Nanobody variants against PHLDB1

A tyrosine on a short strand is the landmark of this site on human Pleckstrin homology-like domain family B member 1 (PHLDB1), and the neighbouring helix mixes hydrophobic and charged side chains. All structures and binding outcomes here come from computed models of the interface, and none is measured.

Target sequence: SKVCRGYLVKMGGKIKSWKKRWFVFDRLKRTLSYYVDKHETKLKGVIYFQAIEEVYYDHLRSAAKKRFFRFTMVTESPNPALTFCVKTHDRLYYMVAPSAEAMRIWMDVIVTGAE

Starting nanobody (VHH): EVQLVESGGGLVQPGGSLRLSCAASGFDFDLYWMSWVRQAPGKGLEWIGRIKGRGSTNYNPSLKSLVTISRDNSKNTLYLQMNSLRAEDTATYYCARLVRFYKNPKTGETTMYMDVWGQGTTVTVSS

Predicted complex (target, then binder):
Amino acid sequence: SKVCRGYLVKMGGKIKSWKKRWFVFDRLKRTLSYYVDKHETKLKGVIYFQAIEEVYYDHLRSAAKKRFFRFTMVTESPNPALTFCVKTHDRLYYMVAPSAEAMRIWMDVIVTGAE
Amino acid sequence: EVQLVESGGGLVQPGGSLRLSCAASGFDFDLYWMSWVRQAPGKGLEWIGRIKGRGSTNYNPSLKSLVTISRDNSKNTLYLQMNSLRAEDTATYYCARLVRFYKNPKTGETTMYMDVWGQGTTVTVSS
Repeated sequence: SKVCRGYLVKMGGKIKSWKKRWFVFDRLKRTLSYYVDKHETKLKGVIYFQAIEEVYYDHLRSAAKKRFFRFTMVTESPNPALTFCVKTHDRLYYMVAPSAEAMRIWMDVIVTGAE
Repeated sequence: EVQLVESGGGLVQPGGSLRLSCAASGFDFDLYWMSWVRQAPGKGLEWIGRIKGRGSTNYNPSLKSLVTISRDNSKNTLYLQMNSLRAEDTATYYCARLVRFYKNPKTGETTMYMDVWGQGTTVTVSS
């Protein structure tokens, strides 16, 4: 499992709406890339493994720590229980998995890459 | 109600083996990373290891040869197998749910955050 591919829904960078993107996790390149679709012809972004600072379950982030701030989440996640976050130095990515199985897989591989 | 309940602790002779169980309820167990932590009398918490949702594991290097963590997602149960036990392994053993991975950007050191803990089960290694 040096490569993991699949669709995730993510919050857009410029336009704050939920977008379906084709994600490619590649251990050899040490990147998590995302494309418009599964044909991998139009790259929309790259997350380098070394840039990943946090990975967490979104619905649990605010439970006990401090005041809840959701100013940047104008559009609520279509499925909060299946939403996870990847924080890099300059951006917080919100991603929604299509199923619990997919979420388990993606969280596992992303953390493995970031370690 | 999110709950973790450890069992299987007790008295064991040096060199013996013991398997601890952690029963999880109130959440979708197979989605979450899980961890074992122990606390010897009068000491601080010591991380034993963690297991990801698909079963891959990482261990405290000082304990790696003595322990095996596994999970049975169909039974919502986490396990800790301990072998070749020594008096210094006497401790209360806790299971915990991991909810956040953090990596310090300057040092590269990683931290795991745990939000739910069990009550613990006590293992005593004594002749």

Numbering runs sequentially along each chain, without an antibody scheme, so the landmark is target Y57. Each mutant is compared with the parent sequence, meaning the best design so far. The starting nanobody has no reliable placement on the target.

1. The first mutant has Y to M at position 32 in CDR1 and R to Q at position 100 in CDR3. Neither original residue has contacts that can be assigned. Next to the parent sequence, this mutant is predicted to bind worse. Its placement is also uncertain, so no contact explains the loss, and both substitutions are dropped.

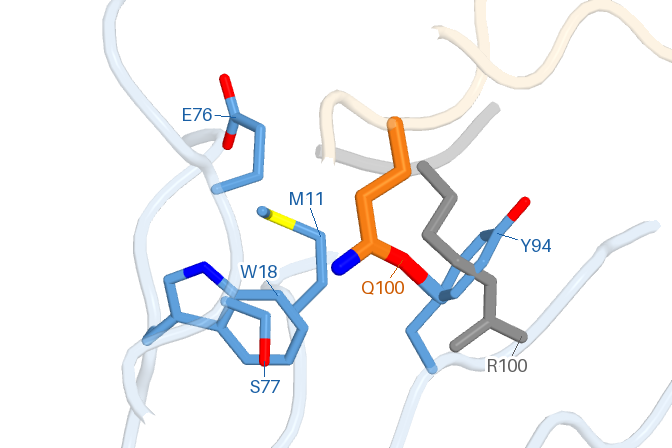
R to Q at position 100 near target M11, W18 and Y94, with the old binder laid onto the new pose, the old side chain gray, the new one orange and target residues blue. Only one of the repeated predictions is pictured each time, with dashes for its possible hydrogen bonds; the text counts only contacts that most of the models share.

2. R to H at position 50 comes with G to Y at position 53, both in CDR2 and both without defined partners. With these substitutions, affinity is expected to decrease. The model again settles on no trustworthy complex, leaving the cause open, and the starting design remains the parent sequence.

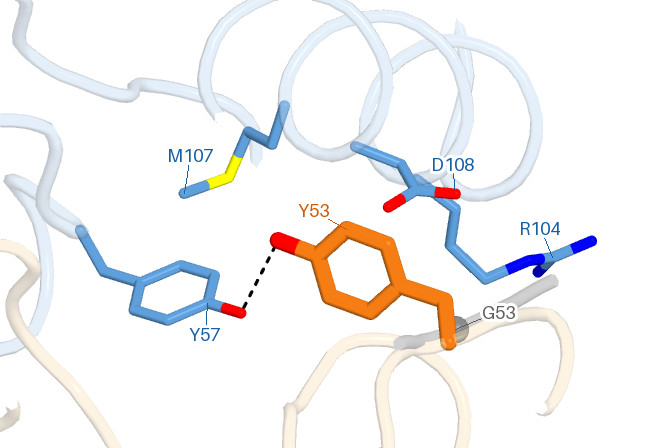
G to Y at position 53, with target Y57, R104, M107 and D108.

3. G to T at position 53 is paired with R to K at position 100, again with no known contacts beforehand. Predicted binding after the change is stronger, and both substitutions are carried forward. The complex is now well defined. Binder T53 rests against R104 and D108 on the target helix, hydrogen bonding to the R104 backbone and, through both side chain and backbone, to D108. Binder K100 lies along target E54 and Y56 and forms a salt bridge with E54. A small hydroxyl side chain plausibly suits the helix, and a flexible cation the acidic strand, but neither can be credited alone.

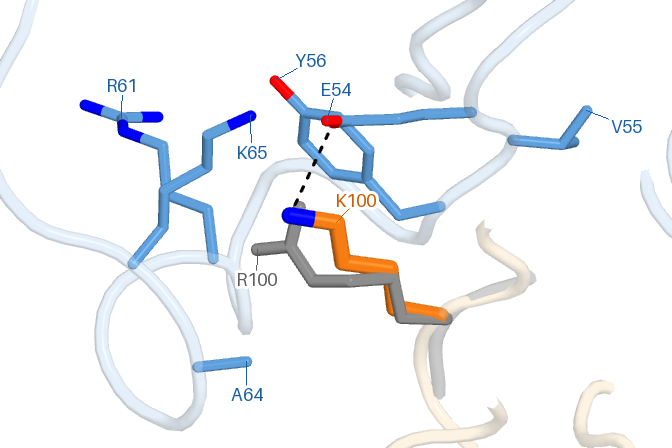
R to K at position 100, with target E54, V55, Y56 and R61.

4. This mutant has Y to N at position 32 and T to G at position 53. Binder Y32 touches target Y57 and H59 and hydrogen bonds to H59, while T53 holds target R104 and D108. In silico, the pair should lower affinity sharply, and it is set aside. The nanobody loses its defined placement, perhaps because aromatic packing and the threonine's hydroxyl go together.

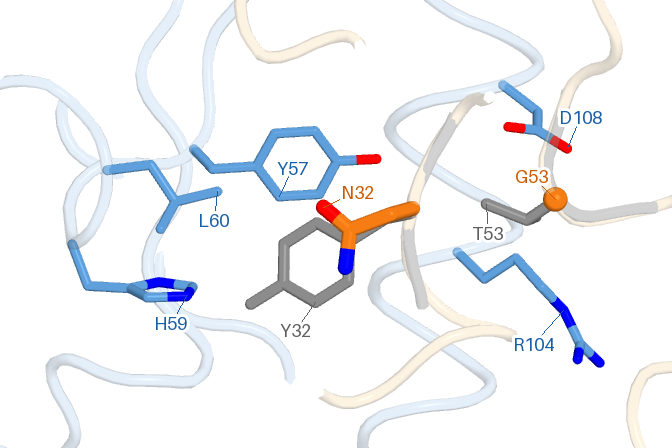
Y to N at position 32 and T to G at position 53, with target Y57, H59, R104 and D108.

5. V to L at position 99 lengthens a CDR3 residue that pairs backbone to backbone with target Y57 and touches L60. In the model, this mutant probably binds worse than the parent sequence, so valine stays. Leucine keeps those contacts and reaches target H59, but binder L31 leaves target L82. The extra bulk may shift the neighbouring loop, though the contacts offer no firm explanation.

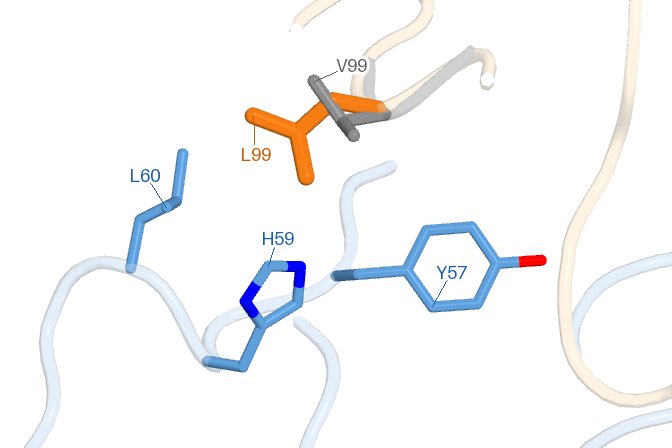
V to L at position 99, with target Y57, H59 and L60.

6. L to R at position 31 in CDR1 accompanies T to G at position 53. Binder L31 sits among target L82, A100 and M103, with its backbone hydrogen bonded to Y57, and T53 meets the helix as before. With both changes, affinity is expected to fall steeply, and neither is kept. No dependable complex emerges. A charge in a hydrophobic patch could be responsible, as could the missing threonine.

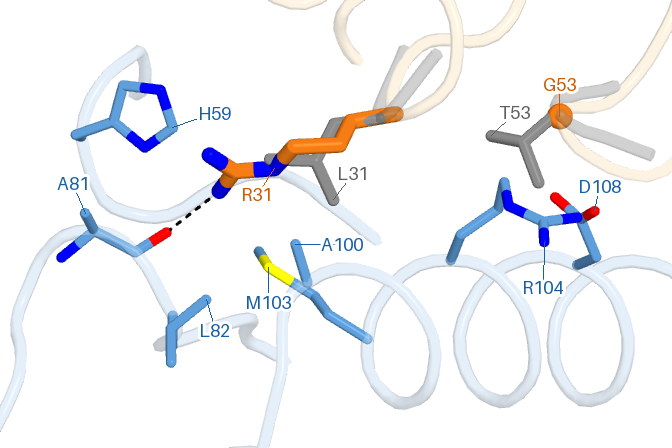
L to R at position 31 and T to G at position 53, with target L82, A100, M103, R104 and D108.

7. L to K at position 31 joins T to G at position 53, altering the same hydrophobic contact and helix hydrogen bonds. Modelled binding is far weaker, the placement is unreliable, and the parent sequence stands. Every mutant that restores G53 loses its defined pose despite retaining K100. That suggests the threonine matters, although each also carries a CDR1 substitution.

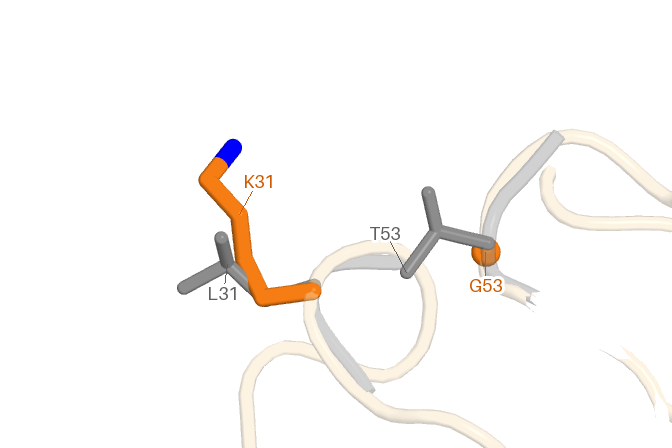
L to K at position 31 and T to G at position 53, with the old binder laid onto the new pose.

8. M to W at position 112 replaces a CDR3 residue that has no consistent contact with the target. In silico, this should raise affinity greatly, and the mutant becomes the parent sequence. Binder W112 settles against target V111, while binder F101 gains contact with target V55 and binder L31 loses target L82. The broad indole likely covers hydrophobic helix surface that methionine left open, and it may help seat CDR3.

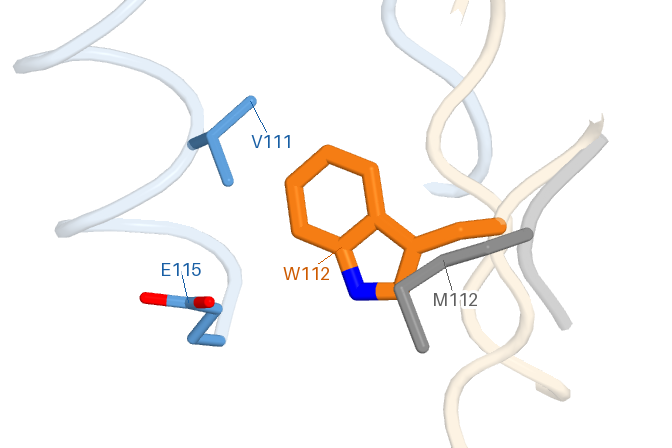
M to W at position 112, with target V111 and E115.

9. V to M at position 99 puts a long, unbranched side chain where valine touches target L60 and shares a backbone hydrogen bond with Y57. Next to the parent sequence, this mutant is predicted to bind far worse, and it is dropped. Methionine still touches L60, as binder D115 now does, but the backbone bond is gone. Binder W33 loses its hold on target V55 and Y57, and binder K100 approaches the like charge of target R61. Together with the leucine result, this suggests that compact valine keeps the loop aligned with the strand.

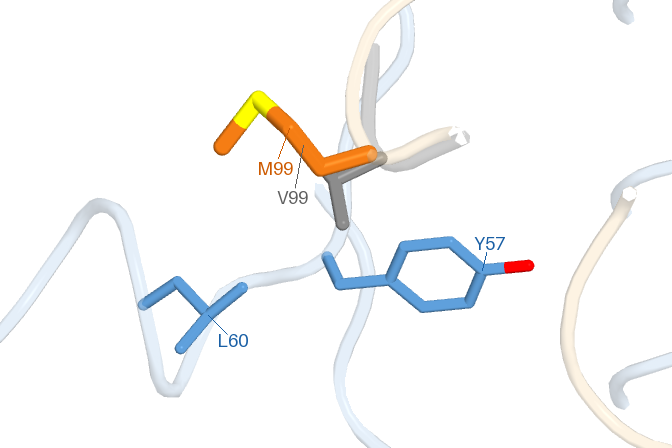
V to M at position 99, with target Y57 and L60.

10. F to E at position 101 changes a CDR3 residue whose backbone pairs with target V55 and whose ring lies among V55, V111, A114 and E115. With glutamate here, affinity is expected to decrease greatly, so phenylalanine is retained. The model can no longer place the nanobody with confidence. The likely cost is removing a ring from a largely hydrophobic spot while bringing a negative charge near target E115.

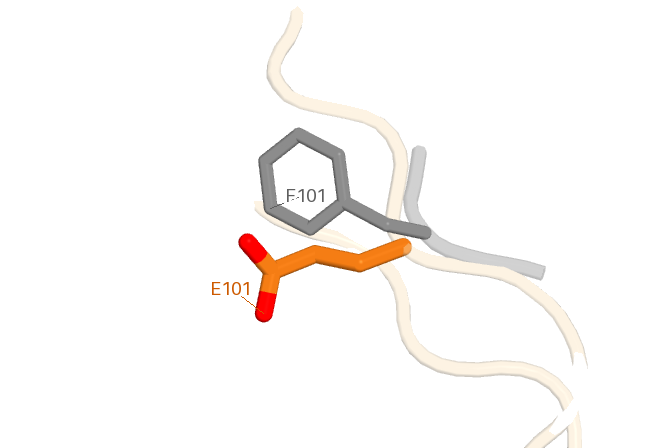
F to E at position 101, with the old binder laid onto the new pose.

11. K to Y at position 52 alters CDR2. The lysine forms a salt bridge with target E115, hydrogen bonds to T112 and the D108 backbone, and lies against D108 and V111. Computed binding after the substitution is stronger, and it is carried forward. Binder Y52 covers target D108, V111 and T112 and hydrogen bonds to E115. Binder W112 also reaches E115, while binder K103 loses its packing against target A114. A rigid ring with a polar tip apparently fits the helix well enough to outweigh the lost salt bridge.

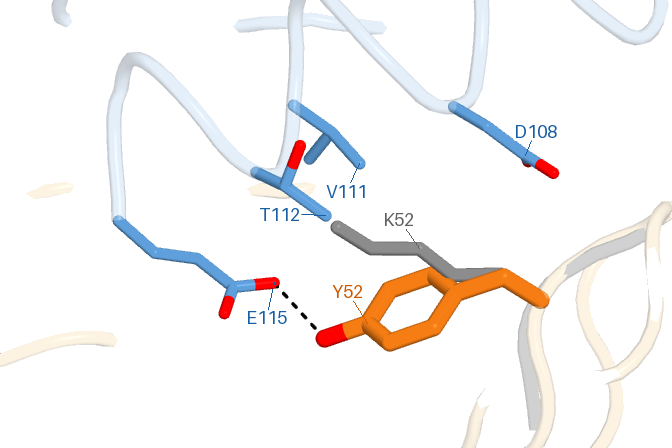
K to Y at position 52, with target D108, V111, T112 and E115.

12. K to F at position 103 affects a CDR3 residue that pairs backbones with target E53 and hydrogen bonds to the backbone of A114. In silico, affinity should barely change, and lysine stays. Phenylalanine preserves the E53 pairing but not the A114 bond. Binder D115 gains a hydrogen bond to target H59, while binder K100 and W112 lose packing against target E54 and E115, respectively. The backbone seems to matter more than the side chain here.

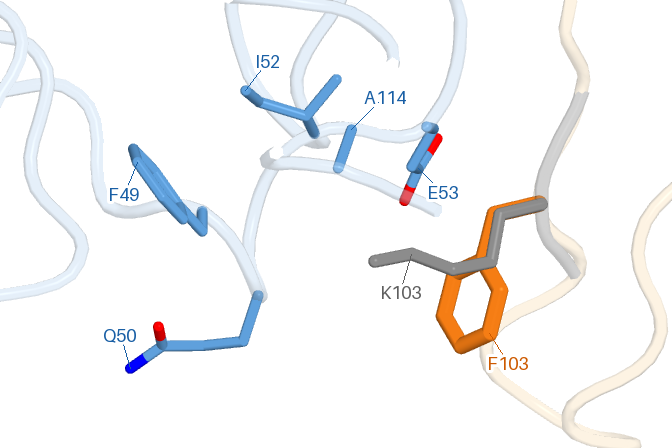
K to F at position 103, with target F49, Q50, I52, E53 and A114.

13. W to L at position 33 in CDR1 comes with R to N at position 97 in CDR3. Binder W33 spans target V55, Y57, M107 and V111, hydrogen bonding to D108 and, through its backbone, to Y57. Binder R97 has no persistent target contact. This mutant is predicted to bind worse than the parent sequence and is not kept. L33 retains only the backbone bond, and N97 makes no lasting contact. CDR3 loses some packing against target E54 and V111, although binder L31 and Y52 gain some against target L82 and E115. Losing the indole between strand and helix is the likelier cause, but position 97 could affect loop shape.

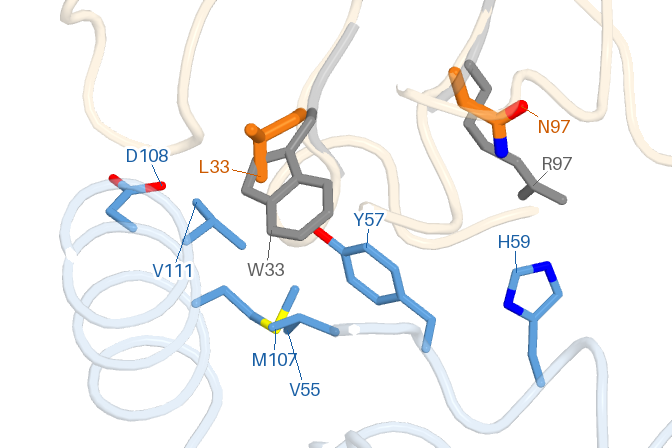
W to L at position 33 and R to N at position 97, with target V55, Y57, M107, D108 and V111.

14. L to I at position 98 moves the branch point of a CDR3 side chain that only grazes target Y57. With this substitution, affinity is expected to stay about the same, and the parent sequence is retained. Isoleucine is just as peripheral, which may explain the tolerance, although binder K100 loses its packing against target E54.

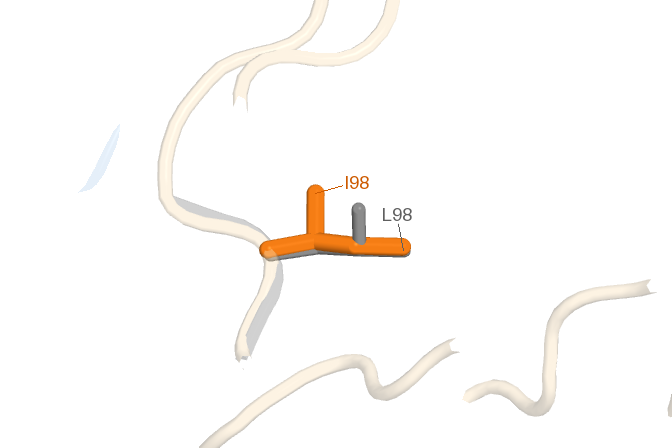
L to I at position 98 of the nanobody.

The best design overall is mutant 11, which differs from the start by K to Y at position 52, G to T at position 53, R to K at position 100 and M to W at position 112. It is predicted to bind far better than the starting nanobody, through a confidently modelled interface.

Final sequence: EVQLVESGGGLVQPGGSLRLSCAASGFDFDLYWMSWVRQAPGKGLEWIGRIYTRGSTNYNPSLKSLVTISRDNSKNTLYLQMNSLRAEDTATYYCARLVKFYKNPKTGETTWYMDVWGQGTTVTVSS

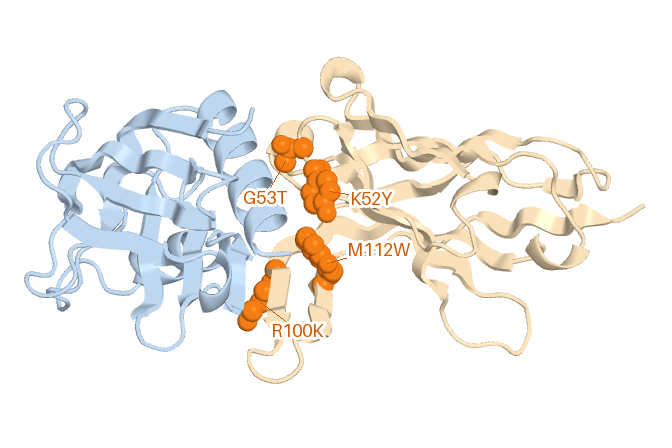
The whole final complex, with the target pale blue, the binder pale orange and the side chains that differ from the start as orange spheres.

The predictions favor a binder that holds the target's strand and helix together. Along the strand, the backbones of binder positions 99, 101 and 103 pair with target Y57, V55 and E53. Compact valine is preferred at 99, lysine at 100 meets target E54, and positions 98 and 103 tolerate the substitutions tried. Large aromatic side chains suit the hydrophobic surface around target V111, with binder W33 and F101 reaching across to the strand and Y52 and W112 covering the helix. Polar contacts surround this core: binder T53 and R54 engage target D108, and binder R50 and Y52 engage target E115.

The models disfavor longer side chains at 99 and an acid at 101. On the less direct evidence of paired substitutions, they also argue against glycine at 53, a positive charge at 31, and removing the aromatic rings at 32 and 33.